Researcher: What surface does the binder cover on this target, the NADP-dependent 3-hydroxy acid dehydrogenase YdfG from Actinopolymorpha cephalotaxi?

Target sequence: MERVSSEIGAPRVLVNAAATDAPGPAEDLAVEDWERVVRVNLTAPFLLAKLAFPYMRQAGGGTIVNVASVAGRRGWPNATAYCATKFGLTGLTQALAAEGAPHGIRVMSMYPGSMATHWGSFEPSDRMRREPRPAEESLPAREVADYIAWLVTAPDHLVVTEAVVAPIRERGWP

Starting minibinder, 63 residues: MRVRLVPTKDPNGREFILAVPLLDDDEIDPEALIIVELPGVAVEDVLNAPVFEVTEDGMRRVR

Folding the sequences together gives this model.
């Protein structure tokens, strides 16, 4: 197994933006579902960052964007695994940022509120909901993606360490 | 662990990788996956991206 695949090359920019969930009361959450959410939302960003760091250091810098969630800033019912992983991702990001800074590697957290994706809405109070919502309540995924594109293209000396990006009518926010 | 890796470019030509971790059965959960539509990356690009086996020692394409 190669440290970094020759088909992909050595990344200067890594975006960890995929996630999964296991909604429902904690007492009903199967351990294997908890472990799945941890693996996808937390272990994978760690493992990919671990593999990218030596190459970014050798290249004289790099950028990692970890897409967390407002659920990584405030806990919500029926979201124990999700919240745990998004809070954990915040800590991981901060540790990596501290390790990366001497090498020109910036590591940033983004905290989206509710987003309208092809896969559904992630409005915290409506986690179980699958119906589309207006943009004022659920950001179009394109707008979140445009902000990520801005983050990765910012001058190398500029670090946005944390950003909460939410629709103007995000419930319970600020 | 298995991931789909989607190489793409920003408007200035800077290359980056969007990583999409897979479930144990190599499926993407369509109800829970957050897919960020970056310029030049469509949902079809994510679903068709190569699958890599990733461990602490590195990565290898498996699909």
């Amino acid at each position: 197994m190669e440290r970094v695949s020759s088909e992909i090359g050595a990344p200067r920019v890594l975006v960890n933006a995929a996630a999964t969930d296991a909604p429902g009361p904690a007492e009903d959450l199967a351990v294997e579902d908890w472990e799945r959410v941890v693996r996808v939302n937390l272990t994978a960003p760690f493992l990919l960052a671990k593999l990218a760091f030596p190459y970014m250091r050798q290249a004289g810098g790099g950028t990692i964007v970890n897409v967390a969630s407002v659920a990584g800033r405030r806990g919500w019912p029926n979201a124990t695994a999700y919240c745990a992983t998004k809070f954990g991702l915040t800590g991981l990001t901060q540790a990596l940022a501290a390790e990366g800074a001497p090498h020109g590697i910036r590591v940033m957290s983004m905290y989206p509120g509710s987003m309208a994706t092809h896969w559904g809405s992630f409005e915290p109070s409506d986690r179980m909901r699958r119906e589309p919502r207006p943009a004022e309540e659920s950001l179009p995924a394109r707008e979140v993606a445009d902000y990520i594109a801005w983050l990765v293209t910012a001058p190398d000396h500029l670090v946005v360490t944390e950003a909460v990006v939410a629709p103007i009518r995000e419930r319970g926010w600020p | 662990m298995r991931v789909r890796l989607v190489p793409t470019k920003d408007p200035n030509g800077r290359e980056f990788i969007l990583a999409v971790p897979l479930l144990d059965d190599d499926e993407i959960d369509p109800e829970a996956l957050i897919i960020v539509e970056l310029p030049g990356v469509a949902v079809e690009d994510v679903l068709n991206a190569p699958v890599f086996e990733v461990t602490e020692d590195g990565m290898r394409r498996v699909r």

Modeller: It covers an exposed target strand around Val13 and Val15, pairing with it through the backbone, and spreads over neighbouring loops and helices, including the faces bearing Ala44 and Ile148. Both the structures and the effect of every sequence change come from computer prediction, not measurement.

Researcher: What happens with L23M, E56R and D57H?

Modeller: Predicted affinity falls. In the starting design, our parent sequence for now, Leu23 rests against target Arg36, while Glu56 and Asp57 only graze the target. The mutant has no reliable placement. Removing acids near target Lys50 and Arg3 may be unfavourable, but the substitutions cannot be separated.

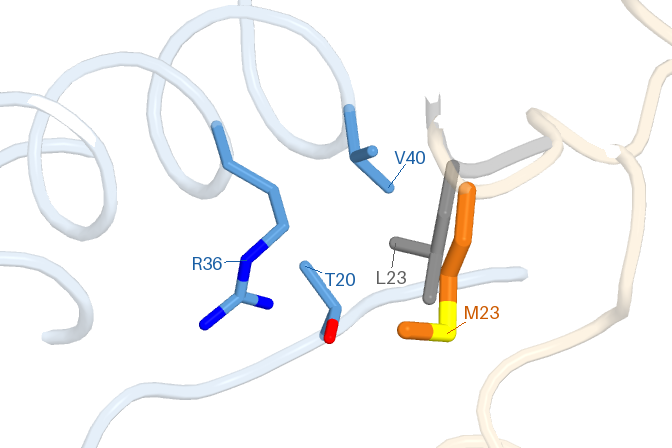
L23M overlaid on the parent's pose near target Thr20, Arg36 and Val40, with the old side chain gray, the new one orange and target residues blue. Here and below, any dashes link polar atoms that lie close in one sampled model; the discussion ignores those that don't recur across predictions.

Researcher: And L38A with M59P?

Modeller: The pair is predicted to be harmful, and its binding mode is uncertain. Binder Leu38 lies against target Ala145 and Ile148, and Met59 makes a backbone hydrogen bond with target Glu2. Alanine offers less surface and proline lacks an amide hydrogen, though neither can be blamed individually.

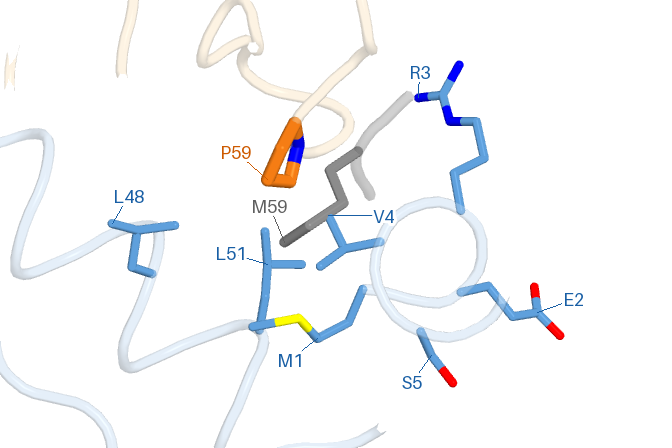
M59P beside target Glu2, Val4 and Ser5.

Researcher: What about R14Q, D29S and L38A?

Modeller: Predicted affinity rises sharply. Binder Arg14 has a salt bridge to target Asp156 but sits near the like-charged Arg106; neutral Gln14 instead settles against target Val13, Val152 and Thr153. Where Asp29 hardly makes contact, Ser29 hydrogen-bonds to the target's Ala19 backbone. Ala38 meets target Met115 and forms a backbone hydrogen bond with Ala145, perhaps because a smaller residue lets the helix approach. This mutant becomes the parent sequence.

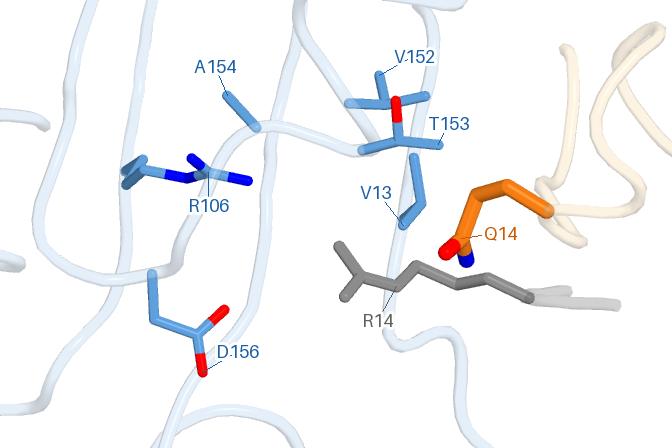
R14Q among target Val13, Arg106, Val152, Thr153 and Asp156.

Researcher: From there, A38S, E56K and D57L?

Modeller: These are predicted to be very harmful, leaving no dependable pose. Serine puts a hydroxyl where binder Ala38 meets the nonpolar target Met115. The two peripheral acids are also removed again, so either change could be responsible.

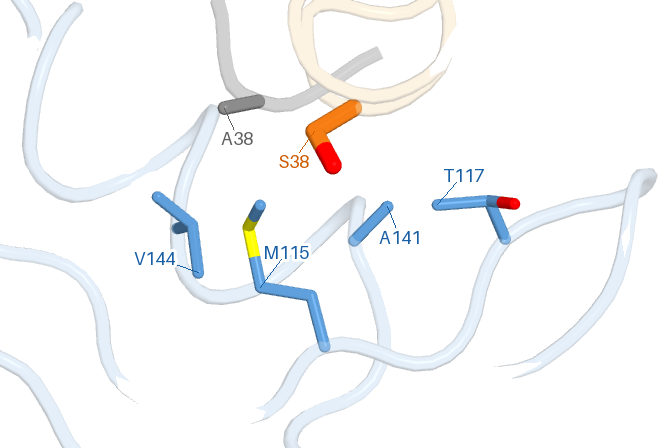
A38S overlaid on the parent's pose near target Met115, Ala141 and Val144.

Researcher: How do Q14R, E31S and A32N fare?

Modeller: Predicted affinity falls steeply, and the binder's position becomes unclear. Restoring Arg14 could revive the repulsion from target Arg106. Binder Glu31 and Ala32 both touch target Ala19, the latter with a backbone hydrogen bond, so their replacement may also matter.

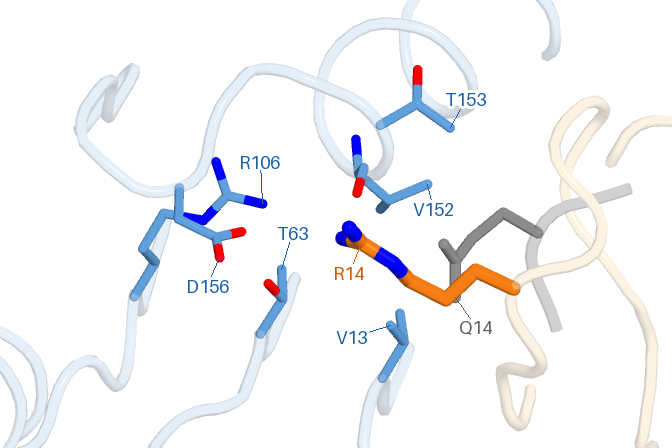
Q14R overlaid on the parent's pose near target Arg106, Val152 and Asp156.

Researcher: Next, A32W, A38E and T55I?

Modeller: The mutant is predicted to be strongly harmful, with no trustworthy complex. Binder Ala32 and Ala38 both lie close enough to hydrogen-bond with the target backbone, probably leaving little room for tryptophan or glutamate. Thr55, which touches target Met1, changes too.

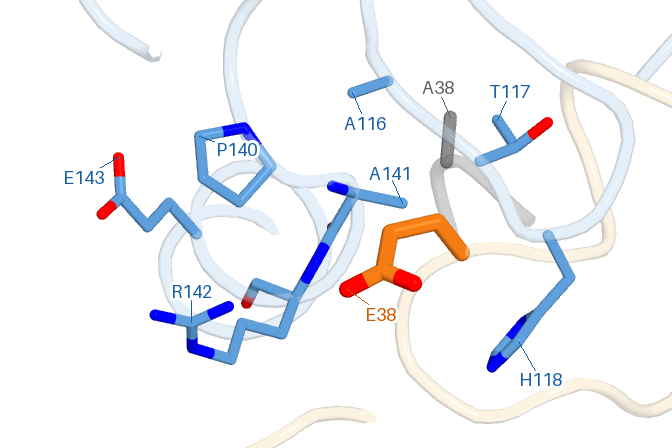
A38E overlaid on the parent's pose near target Thr117, His118 and Ala141.

Researcher: What do P21S and V54A do?

Modeller: Predicted affinity falls a long way. Binder Pro21 nestles against target Ala18, Val40 and Ala44, whereas serine only skims that area. Val54 reaches target Leu47 and Leu48, but alanine keeps just Leu47. The pose shifts, suggesting that these nonpolar contacts together hold the binder in register.

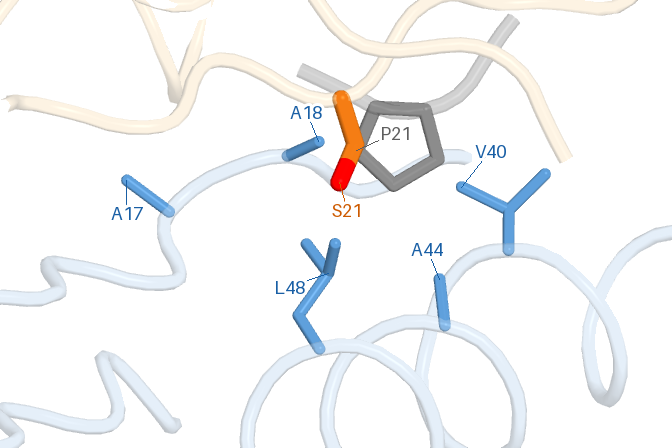
P21S facing target Ala18, Val40 and Ala44.

Researcher: And I34T with D57N?

Modeller: They are predicted to be helpful. Binder Thr34 retains isoleucine's contact with target Phe122 but drops Thr117, and Asn57 stays as peripheral as the aspartate. Nearby, binder Glu31 gains target Thr20 and Ile35 gains Ala17, so the helix may seat better, though the contacts give no clear explanation. Both substitutions join the parent sequence.

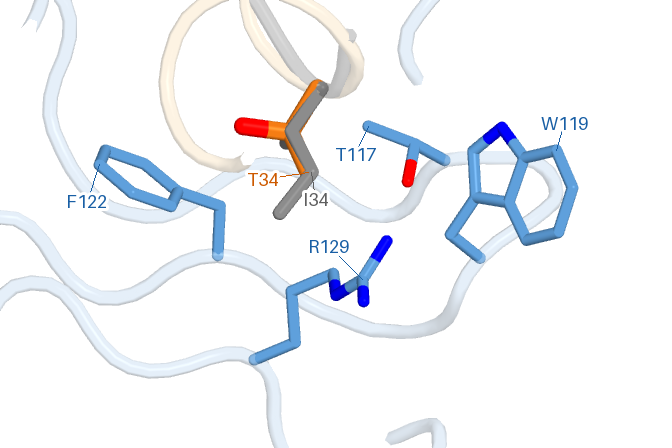
I34T near target Thr117, Trp119 and Phe122.

Researcher: How about I35F and E56I?

Modeller: Predicted affinity falls markedly. Phe35 keeps isoleucine's contacts with target Ala17 and Val67, but trades Ala19 and Phe122 for Met115, Val144 and Ile148. Ile56 remains marginal. The backbone hydrogen bond from binder Ala19 to target Ala17 disappears, so the ring may fill space at the expense of strand pairing.

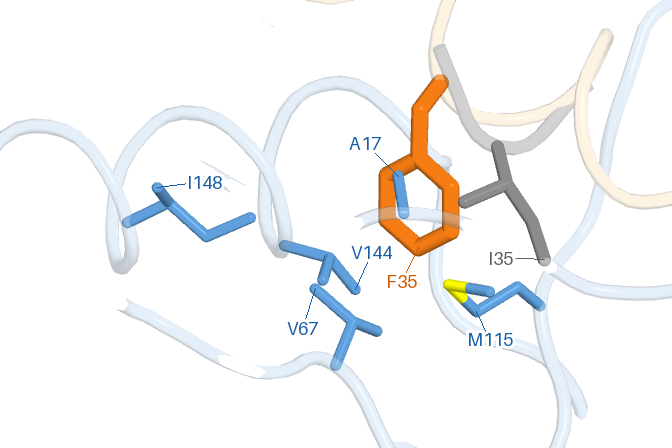
I35F among target Ala17, Val67, Met115, Val144 and Ile148, with the parent binder overlaid on the new pose.

Researcher: What follows from S29G, T34E and M59A?

Modeller: The set is predicted to be very harmful. Gly29 loses serine's hydrogen bond to target Ala19, Glu34 loses the contact with target Phe122, and Ala59 gives up methionine's hold on target Glu2, Val4 and Ser5. Three sites weaken at once, and their shares are unknown.

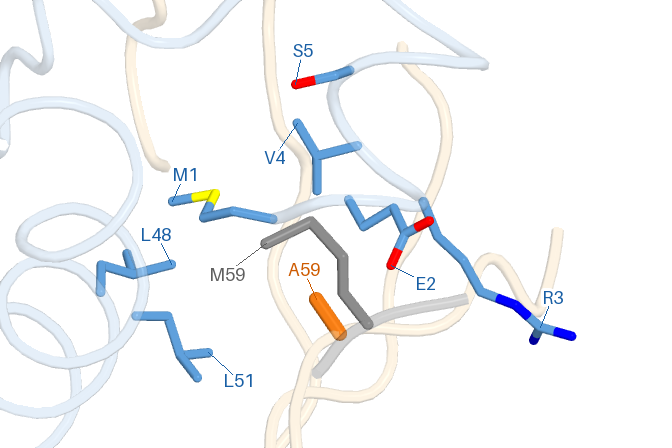
M59A beside target Glu2, Val4 and Ser5.

Researcher: And L5D with A32M?

Modeller: Predicted affinity falls heavily, and no clear pose emerges. Aspartate puts a charge where binder Leu5 meets the hydrophobic target Ile8. Methionine may also crowd the backbone hydrogen bond between binder position 32 and target Ala19.

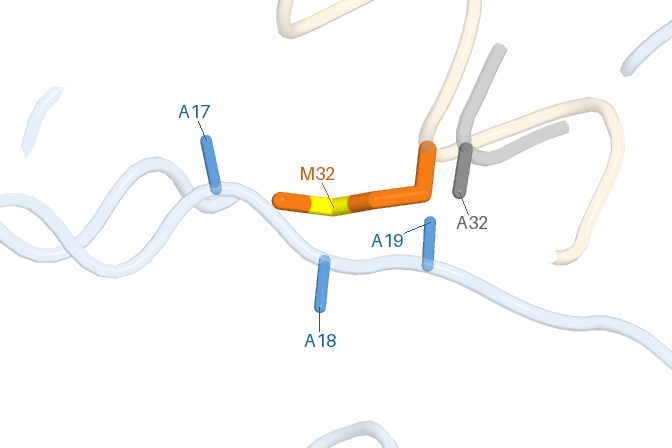
A32M overlaid on the parent's pose beside target Ala17, Ala18 and Ala19.

Researcher: What of D24W, E31H and T55I?

Modeller: They are predicted to be severely harmful, and the docking is unresolved. Tryptophan cannot replace binder Asp24's salt bridge with target Arg39. Glu31 lies along target Ala19, Thr20 and Asp21; removing its charge near Asp21 looks attractive, but any benefit is hidden in this combination. Thr55's contact with target Met1 may suffer too.

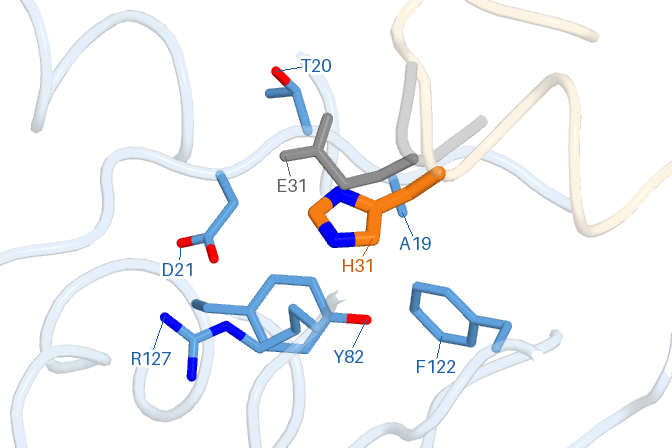
E31H overlaid on the parent's pose near target Thr20, Asp21 and Arg127.

Researcher: Then Q14T and T34M?

Modeller: Predicted affinity falls. Threonine seems too short to reproduce binder Gln14's contacts with target Val152 and Thr153. Met34 touches target Thr117 in place of Phe122, an exchange whose own effect is unclear.

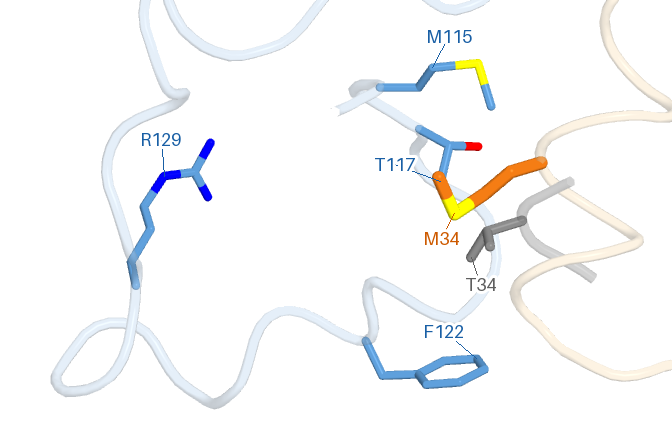
T34M near target Thr117 and Phe122.

Researcher: What happens with P11K, A32S and R61K?

Modeller: This mutant is predicted to be helpful. Lys11 forms a salt bridge with target Asp146, which proline only brushes. Ser32 keeps the backbone hydrogen bond to target Ala19 and adds another through its hydroxyl, while Lys61 preserves arginine's salt bridge with target Glu7. The new polar bonds plausibly explain the gain, and all three enter the parent sequence.

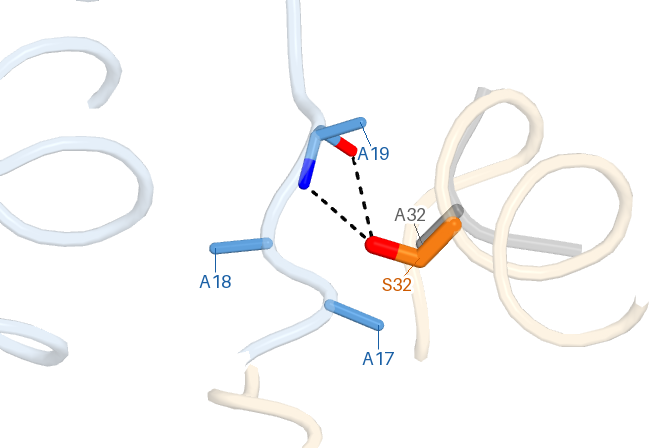
A32S beside target Ala17, Ala18 and Ala19.

Researcher: And I35N, P39A and M59P?

Modeller: Predicted affinity rises. Asn35 still touches target Ala17 and Val67, and adds a hydrogen bond to Ala17's backbone that an isoleucine side chain cannot make. Ala39 largely gives up proline's contacts with target Val15 and Ile148. Pro59 touches target Val4, as methionine does in this parent, where its bond to Glu2 is already absent; that may be why proline is tolerated here. All three are carried forward.

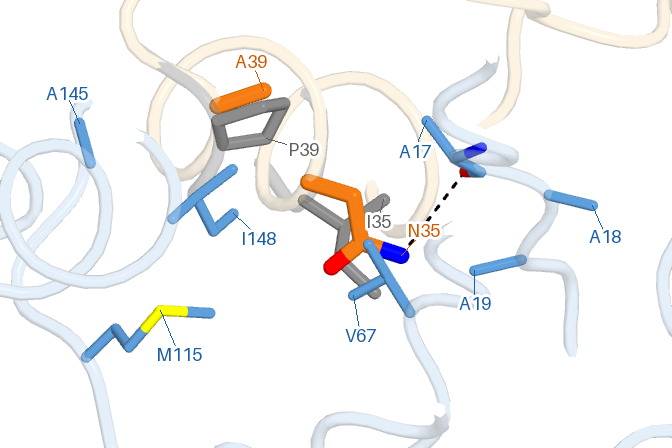
I35N and P39A near target Ala17, Val67, Ala145 and Ile148.

Researcher: How do L18R and L33Y fare?

Modeller: They are predicted to be highly harmful, with no credible placement. Binder Leu18 covers target Val15 and Ala17, a nonpolar spot probably ill suited to arginine. Leu33 leans on target Trp119, where tyrosine might fit poorly.

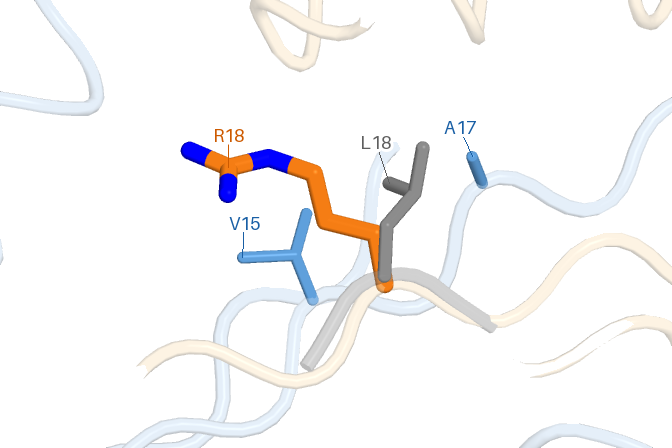
L18R overlaid on the parent's pose near target Val15 and Ala17.

Researcher: What about F16Y, V36E and V54T?

Modeller: Predicted affinity falls sharply, and the pose is undetermined. Each substitution adds polarity beside nonpolar target residues: Phe16 lies on Val13 and Val15, Val36 skims Ala17, and Val54 meets Leu47 and Leu48. Burying unpartnered polar groups could account for the loss.

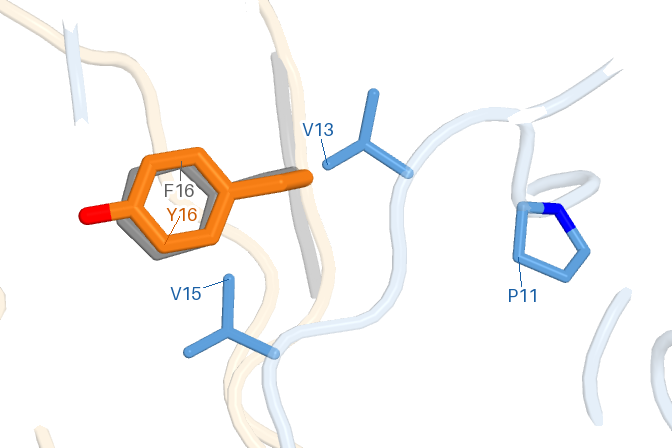
F16Y overlaid on the parent's pose near target Pro11, Val13 and Val15.

Researcher: And L5N, P50F and R60K?

Modeller: The combination is predicted to be very harmful. Asn5 still touches target Ile8, but is a more polar partner than leucine. Lys60 loses arginine's salt bridge with target Glu2, and binder Pro59 loses target Val4. Neither residue at position 50 makes lasting contact, so any effect there is probably indirect.

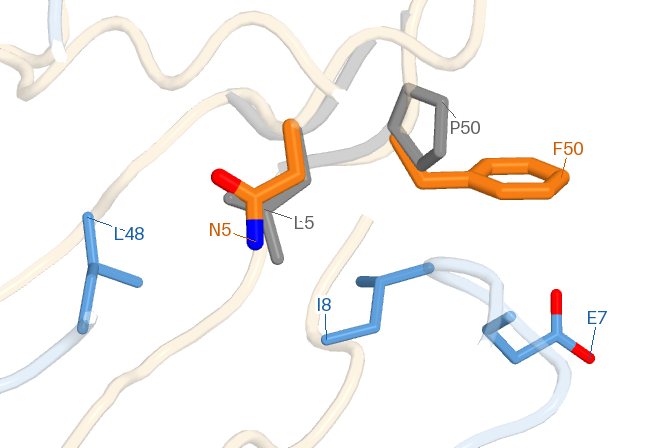
L5N and P50F, with target Glu7, Ile8 and Leu48.

Researcher: What do F16L, I17Y and R60H do?

Modeller: Predicted affinity falls. Leu16 retains phenylalanine's contacts with target Val13 and Val15. Tyr17 keeps the strand pairing and hydrogen-bonds to the target's Ile8 backbone, but loses isoleucine's contact with Leu14. His60 drops the salt bridge to target Glu2, and binder Lys11 loses its bridge to Asp146, losses that may outweigh the new bond.

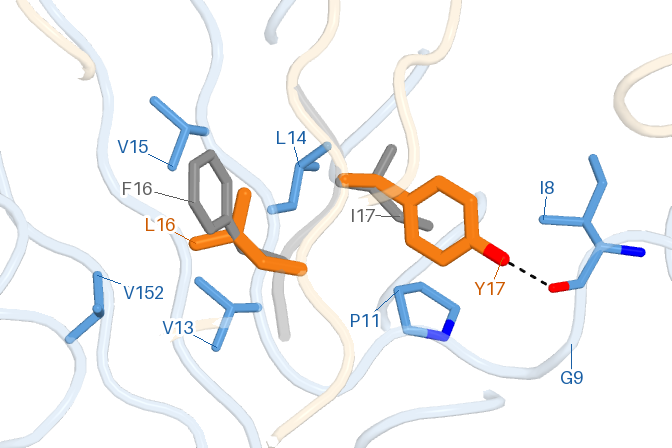
I17Y and F16L near target Ile8, Pro11, Val13, Leu14 and Val15.

Researcher: Which design is best overall?

Modeller: The parent sequence carrying R14Q, D29S, L38A, I34T, D57N, P11K, A32S, R61K, I35N, P39A and M59P. Its modelled interface is confident, and its predicted affinity is far above the starting design's.

Final sequence: MRVRLVPTKDKNGQEFILAVPLLDDDEISPESLTNVEAAGVAVEDVLNAPVFEVTENGPRKVR

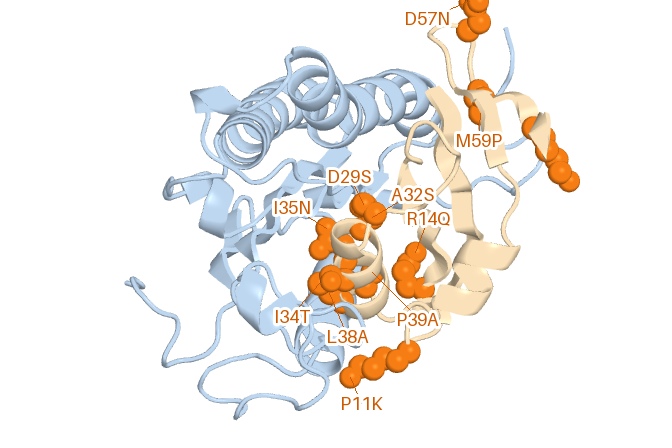
The whole final complex, with the target pale blue, the binder pale orange and side chains that differ from the start as orange spheres.

Researcher: So what does this target want from a binder?

Modeller: The predictions favour a binder strand, positions 16 to 19, paired with target Val13, Val15 and Ala17 and bearing hydrophobic side chains. Binder Leu5, Pro21 and Val54 supply further nonpolar cover for target Ile8, Ala44 and Leu48. Along the target backbone from Ala17 to Ala19, compact hydrogen-bonding residues are favoured: the binder's Ser29, Ser32 and Asn35. Binder position 38 suits alanine, 34 threonine and 14 a neutral glutamine. At the rim, binder Lys11, Asp24 and Arg60 pair with target Asp146, Arg39 and Glu2.

Because the substitutions come in groups, individual preferences remain inferences. Taken together, the predictions favour avoiding bulk at binder positions 32, 35 and 38, polar groups on the hydrophobic patches, positive charge near target Arg106, and the loss of those rim salt bridges.